# Swapping side chains on a minibinder against a bacterial phosphoesterase

The target was a bacterial phosphoesterase, or possibly one domain of it. Its binding site spanned helices, loops and strands, mixing tyrosines and a leucine with acidic side chains.

Target sequence: MSKWIIVSDNHTESGVLYQIYEMHPDADVYLHLGDSEFAYDDTELSLFNRVKGNCDFYPEFENEAVAKYNDVKAFYTHGHLYQVNRTRDLLAEKGLELGCLFAFYGHTHVAKYEYINGVHVINPGSISQSRSSMEETYAEVIIDDQTLHGTINFKNRHHETISHTTF

The starting design was a 66-residue minibinder that met the site with two helices and their connecting loop.

Starting sequence: QPMTIAEQLAELERRIAYKKYYLVRFIKIAGQVRESNKEFHREEIQALKDEIERLIAEYEAVKAQQ

Backbone model:
Amino acid sequence: MSKWIIVSDNHTESGVLYQIYEMHPDADVYLHLGDSEFAYDDTELSLFNRVKGNCDFYPEFENEAVAKYNDVKAFYTHGHLYQVNRTRDLLAEKGLELGCLFAFYGHTHVAKYEYINGVHVINPGSISQSRSSMEETYAEVIIDDQTLHGTINFKNRHHETISHTTF
Amino acid sequence: QPMTIAEQLAELERRIAYKKYYLVRFIKIAGQVRESNKEFHREEIQALKDEIERLIAEYEAVKAQQ
């Protein structure tokens, strides 16, 4: 079993990433999908593997990356370069091309799960500024590394699961 | 927006207090960290200590401008 913590779009809010890390010290992977507006080497942000959002300006940020734990691969990007407001098909195609089980994106501030062409496409929402009827969220993904089945938990700022999906 | 010296000192005090708070909490949870992440967690504790020292030095430098 592996545990992945996925957070995005905290837009200058400090402290929230420390709290998430502290609540999940047993996680195997910590990803930040962009728009922290922090320095790349900020102590709090450095707890997470992180990519560049459209509001991040430091050159050290990569636009996209692949995370791997055991035999599970995930493509992750902010999404502003992939038309994620219109479609997730480009994101899923990239994930499939790279042999990834997951494609994580942010940018829209809307927590969402979609299964597209064999890729689990997940937006954790914004931890600071939700743009949907769902409150501010991050995602916890728990996966059985042998069967590749798992659970996607959308957690609020109190670290309570407010929505979940099995796959 | 430029900050006054007093505002800079207040902001540094808030940041120092905030990082000290998390340093204590990270030390308390160290036994709950997954074994494969324990070295990383120790490195993050040290990074918090180093950041606190850097912020204290910055505070003293700004204070000396009064």
């Amino acid at each position: 079993m592996s545990k992945w913590i996925i957070v995005s779009d905290n837009h200058t809010e400090s402290g929230v990433l420390y709290q998430i890390y502290e609540m999940h010290p047993d996680a195997d992977v910590y990803l930040h999908l962009g728009d922290s507006e922090f320095a790349y080497d900020d102590t709090e942000l450095s707890l997470f593997n992180r990519v560049k959002g459209n509001c991040d300006f430091y050159p050290e940020f990569e636009n996209e990356a692949v995370a791997k734990y055991n035999d599970v691969k995930a493509f992750y990007t902010h999404g502003h370069l992939y038309q994620v407001n219109r479609t997730r098909d480009l994101l899923a195609e990239k994930g499939l091309e790279l042999g990834c089980l997951f494609a994580f994106y942010g940018h829209t501030h809307v927590a969402k799960y979609e299964y597209i062409n064999g890729v689990h496409v997940i937006n954790p929402g914004s931890i600071s500024q939700s743009r949907s009827s769902m409150e501010e969220t991050y995602a916890e993904v728990i996966i059985d590394d042998q069967t590749l089945h798992g659970t996607i938990n959308f957690k609020n700022r109190h670290h309570e699961t407010i929505s979940h999906t099995t796959f | 927006q430029p900050m006054t010296i007093a505002e800079q000192l207040a902001e540094l005090e808030r940041r120092i207090a905030y990082k000290k708070y998390y340093l204590v909490r990270f030390i308390k949870i160290a036994g709950q960290v997954r074994e494969s992440n324990k070295e990383f967690h120790r490195e993050e504790i040290q990074a918090l200590k180093d950041e606190i020292e850097r912020l204290i030095a910055e505070y003293e430098a700004v204070k000396a401008q009064q």

All structures and outcomes here were computed, and none was measured in an experiment. Each variant was made from, and compared with, the best design so far, called the template.

## 1. Positions 25 and 51

Swapping R to V at position 25 and E to V at position 51 was predicted to impair binding severely. On the binder's first helix, V25 still touched target E22 but could not keep arginine's salt bridge. On the second, V51 settled against target T43, while binder F40 lost target Y21. The missing charge pair was a plausible cause, though neither swap was tested alone.

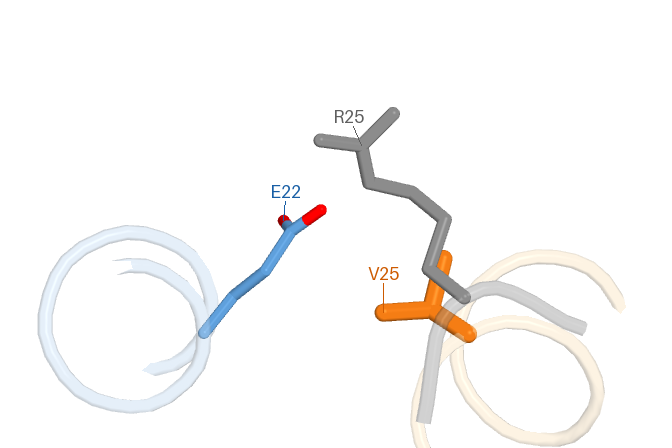
R to V at position 25 beside target E22, with the old side chain gray, the new one orange and the target residue blue. Throughout, dashed lines are the polar contacts of just the one model drawn; some don't hold up in repeat predictions, and the text doesn't count them.

## 2. Positions 25 and 34

With R to K at position 25 and R to V at position 34, computed binding fell sharply. The model could not place this binder reliably. In the template, loop residue R34 hydrogen-bonded to the backbone of target P25 and D26 and formed a salt bridge with D28, which valine could not supply.

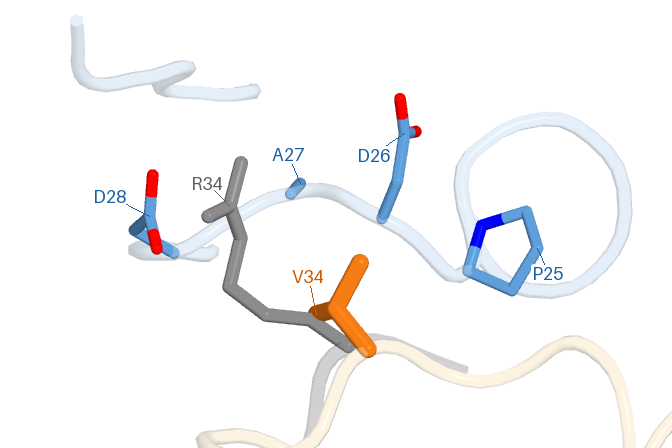
R to V at position 34, overlaid on the template's pose, with target P25, D26, A27 and D28.

## 3. Position 24

V to P at position 24 made the design far more likely to bind, by the model, and it became the template. Neither residue held a steady contact with the target, but the surrounding interface rearranged. Binder Y18 left target Y18 for D42 and T43, and binder Y22 also reached target T43. Binder K19 lost its hydrogen bond to target Y18, and binder R25 stopped resting on target E22. Proline often bends a helix, so it may have repositioned the first helix's side chains.

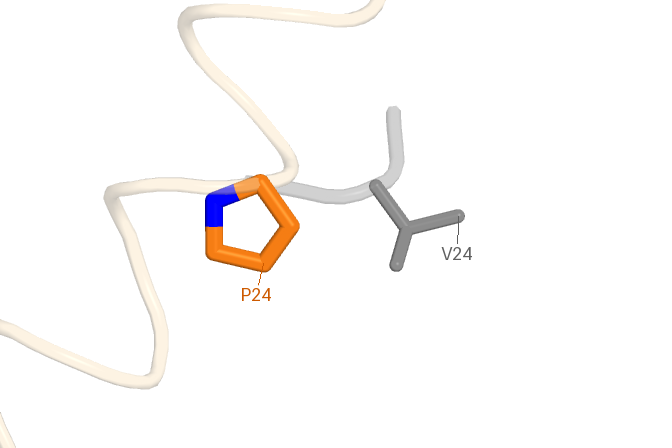
V to P at position 24, with no target residue near enough to draw.

## 4. Position 19

K to R at position 19 was predicted to be tolerated, and the template stayed. On the first helix, lysine hydrogen-bonded to target T43, which arginine only grazed, suggesting that this bond mattered little.

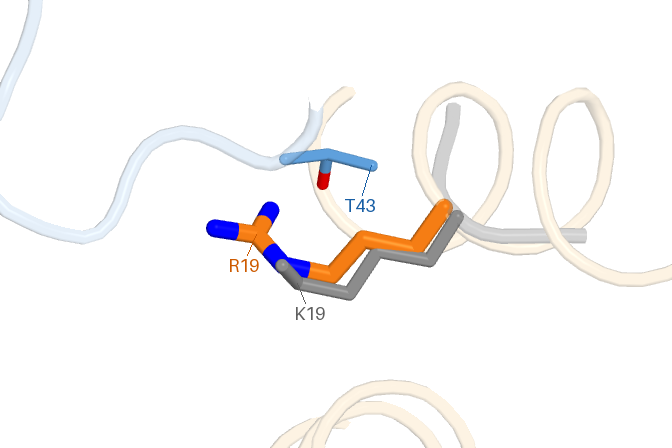
K to R at position 19 beside target T43.

## 5. Position 26

F to M at position 26 was far inferior by the score. The ring had reached from the first helix to target Y18, T43 and L47, whereas methionine kept only L47. Binder N37 also lost its hydrogen bond to the backbone of target D28. A slim, flexible chain probably could not cover this patch as a broad ring did.

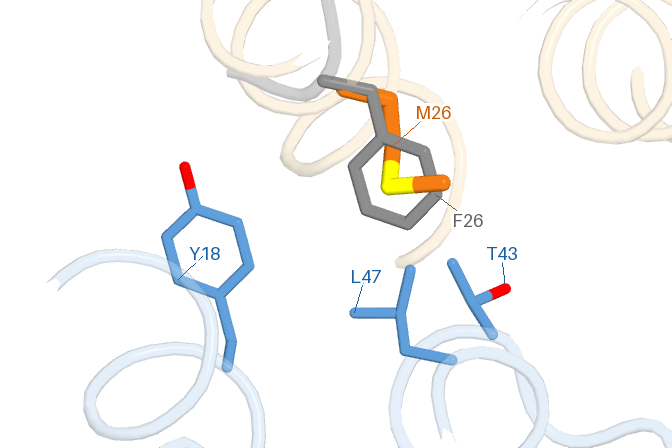
F to M at position 26 with target Y18, T43 and L47.

## 6. Positions 22 and 26

Pairing Y to I at position 22 with F to Y at position 26 was predicted to be very damaging. No dependable bound arrangement emerged. The template's Y22 had lain against target Y18, T43 and E44, hydrogen-bonding to the last. Isoleucine removed that ring and hydroxyl, while tyrosine at 26 added a polar group near target L47, and either could have hurt.

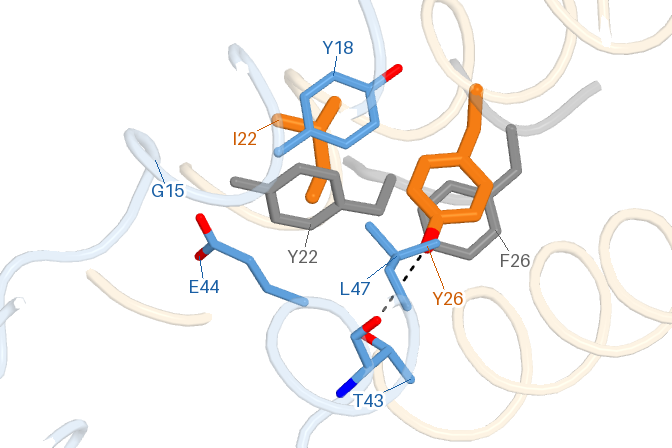
Y to I at position 22 and F to Y at position 26, with target G15, Y18, T43, E44 and L47.

## 7. Positions 40 and 44

Computed binding held level after F to M at position 40 and E to V at position 44, so neither was kept. Both new second-helix residues touched target L47, and M40 also reached target Y21. Gains and losses elsewhere may have balanced: binder R14 found target S14, for example, while binder Y18 let go of target D42 and T43.

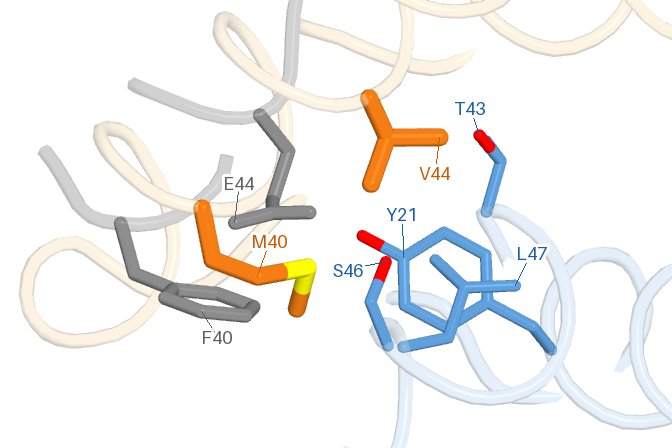
F to M at position 40 and E to V at position 44, with target Y21, T43, S46 and L47.

## 8. Positions 25 and 34

R to F at position 25 with R to D at position 34 left the design much less likely to bind, by the model. Its placement was uncertain. The template's R25 had leaned on target Y18, and its R34 had paired with target D28. Aspartate would probably be repelled by target D26 and D28, although the phenylalanine may have contributed too.

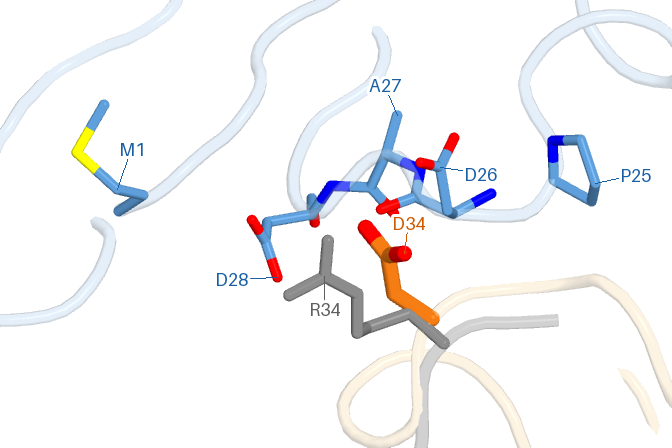
R to D at position 34, overlaid on the template's pose, with target M1, P25, D26, A27 and D28.

## 9. Position 32

Q to E at position 32 was about equal by the score and was not carried forward. Both residues, late in the first helix, rested on target P25, a contact apparently indifferent to the added charge.

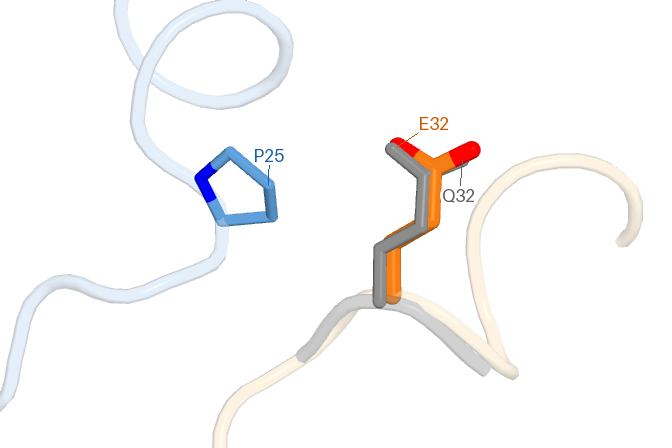
Q to E at position 32 beside target P25.

## 10. Position 34

The model predicted that R to K at position 34 was tolerated, leaving the template unchanged. Lysine lost the hydrogen bond to target D26 but kept the backbone bond with P25 and the salt bridge with D28. A long, positive side chain seemed sufficient here.

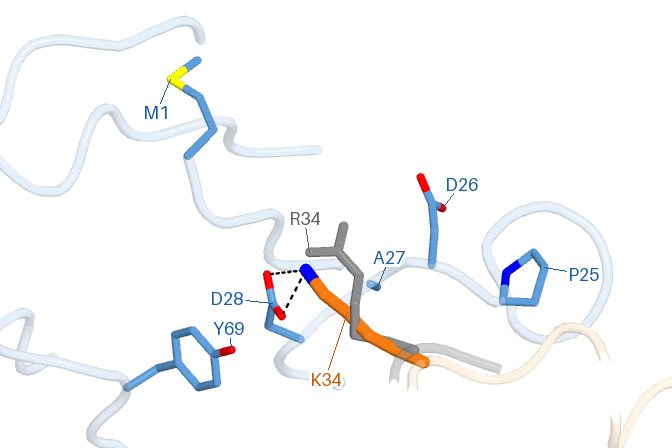
R to K at position 34 with target M1, P25, D26, A27, D28 and Y69.

## 11. Position 37

N to R at position 37 barely moved computed binding and was set aside. Early in the second helix, asparagine had hydrogen-bonded to the backbone of target A27 and D28. The longer arginine instead bonded to target Y21 and the L47 backbone and touched Y30, apparently an even trade.

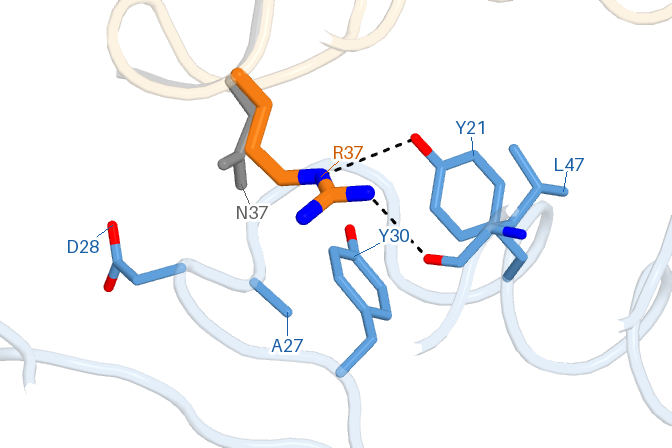
N to R at position 37 with target Y21, A27, D28, Y30 and L47.

## 12. Positions 18 and 25

Together, Y to L at position 18 and R to V at position 25 were predicted to impair binding greatly. The model found no convincing fit. Leucine lacked a hydroxyl to replace binder Y18's hydrogen bond to target D42, and valine offered less reach toward target Y18, but the two effects could not be separated.

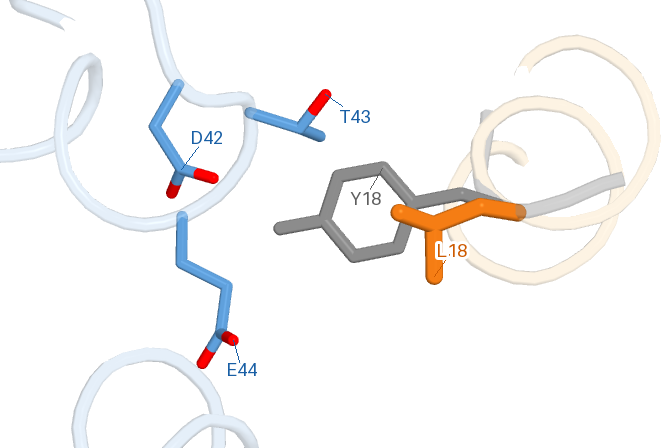
Y to L at position 18, overlaid on the template's pose, with target D42, T43 and E44.

## 13. Position 22

On its own, Y to I at position 22 sent computed binding steeply down. Isoleucine kept target Y18 but lost T43 and E44, including the hydrogen bond. The binder shifted, its own Y18 leaving target D42 and T43 for G15, as in the starting design. Binder Y22 therefore seemed to hold the first helix in its newer position.

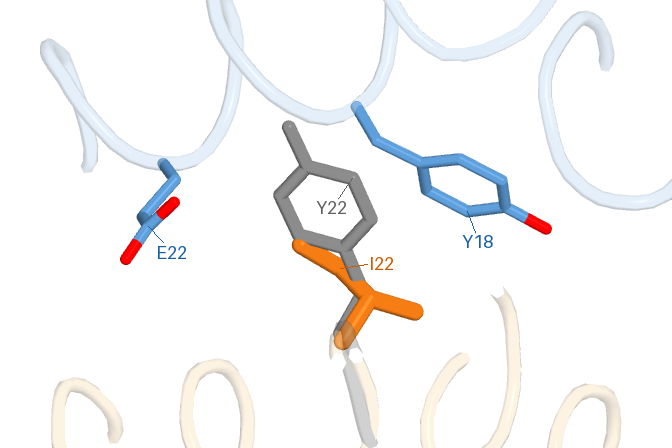
Y to I at position 22, with the old binder overlaid on the new pose, beside target Y18 and E22.

## 14. Positions 18 and 32

The variant with Y to A at position 18 and Q to I at position 32 was markedly inferior by the score. Alanine made no lasting target contact, while isoleucine still met target P25. Binder R34 and N37 also lost bonds to the target's backbone. Removing the tyrosine was the likelier cause, though it was not isolated.

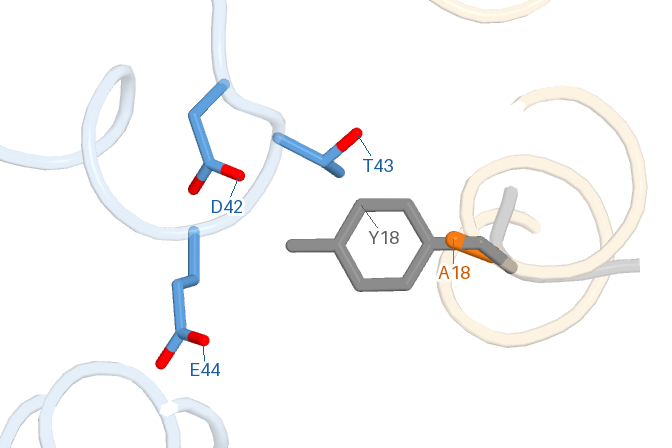
Y to A at position 18 with target D42, T43 and E44.

## 15. Positions 19 and 44

K to Q at position 19 and E to L at position 44 were predicted to be neutral together, and the template stood. Glutamine kept the hydrogen bond to target T43, and leucine sat more snugly on target S46 and L47. Losses elsewhere, including binder Y22's bond to target E44, may have offset that.

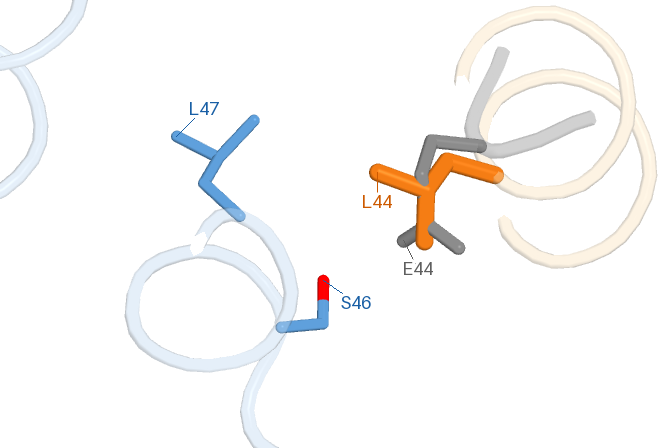
E to L at position 44 with target S46 and L47.

## 16. Positions 19 and 47

Combining K to R at position 19 with A to R at position 47 was predicted to improve binding, and both entered the template. Alanine had made no steady contact, but R47 reached from the second helix to hydrogen-bond with target S46 and the D41 backbone. Binder R19 only brushed target T43 and had been neutral alone, so R47 probably supplied the gain. Its positive charge may also have eased the new closeness of two acids, binder E51 and target D41.

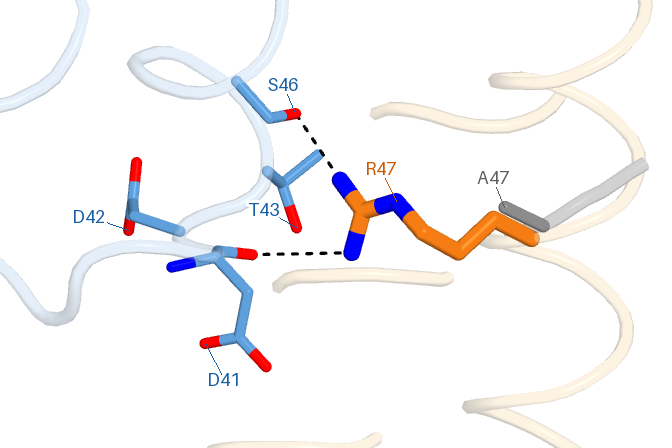
A to R at position 47 with target D41, D42, T43 and S46.

## 17. Position 36

After S to H at position 36, the design was about as likely to bind, by the model, so serine stayed. From the start of the second helix, histidine pressed on target D28 and Y69, which serine had hardly reached, and bonded to the D28 backbone. Binder R34 lost its bond to target D26, perhaps cancelling the benefit.

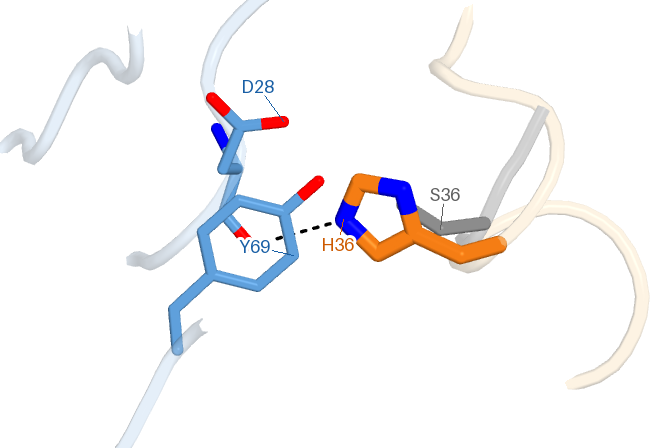
S to H at position 36 with target D28 and Y69.

## What this target wants

The best design was variant 16, far superior to the start by the score and with a confidently modelled interface. It carried K to R at position 19, V to P at position 24 and A to R at position 47.

Final sequence: QPMTIAEQLAELERRIAYRKYYLPRFIKIAGQVRESNKEFHREEIQRLKDEIERLIAEYEAVKAQQ

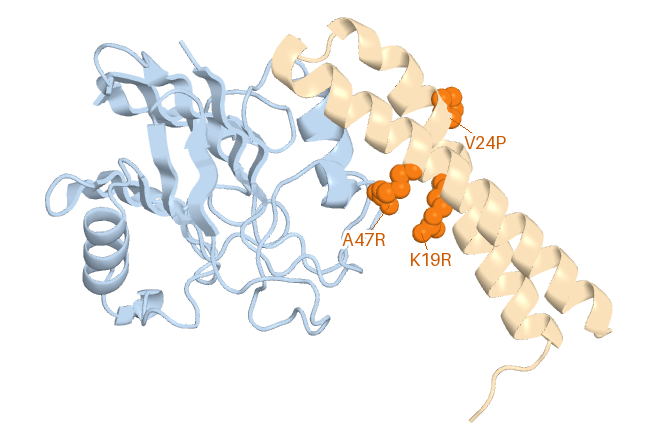
The final complex, with the target pale blue, the binder pale orange and the side chains that differ from the start as orange spheres.

The predictions favored an aromatic face on the binder's first helix. Single swaps supported tyrosine at 22, against target Y18, T43 and E44, and phenylalanine at 26, against target Y18, T43 and L47. Paired swaps also pointed to tyrosine at 18, beside target D42. Proline at 24 gave the large predicted gain, apparently by positioning this face.

Near the target's acidic loops, the predictions favored long, positive side chains: arginine or lysine at binder position 34 and probably arginine at 47. Binder positions 19, 32, 36, 37, 40 and 44 accepted some change, and extra contacts there brought no clear benefit.

The changes to avoid, by the model, were trading the first helix's interface rings for nonaromatic side chains and, less certainly, removing the positive charge at 34. Every variant that replaced binder R25 also fared far worse, but each carried a second swap, so keeping that arginine remained a precaution.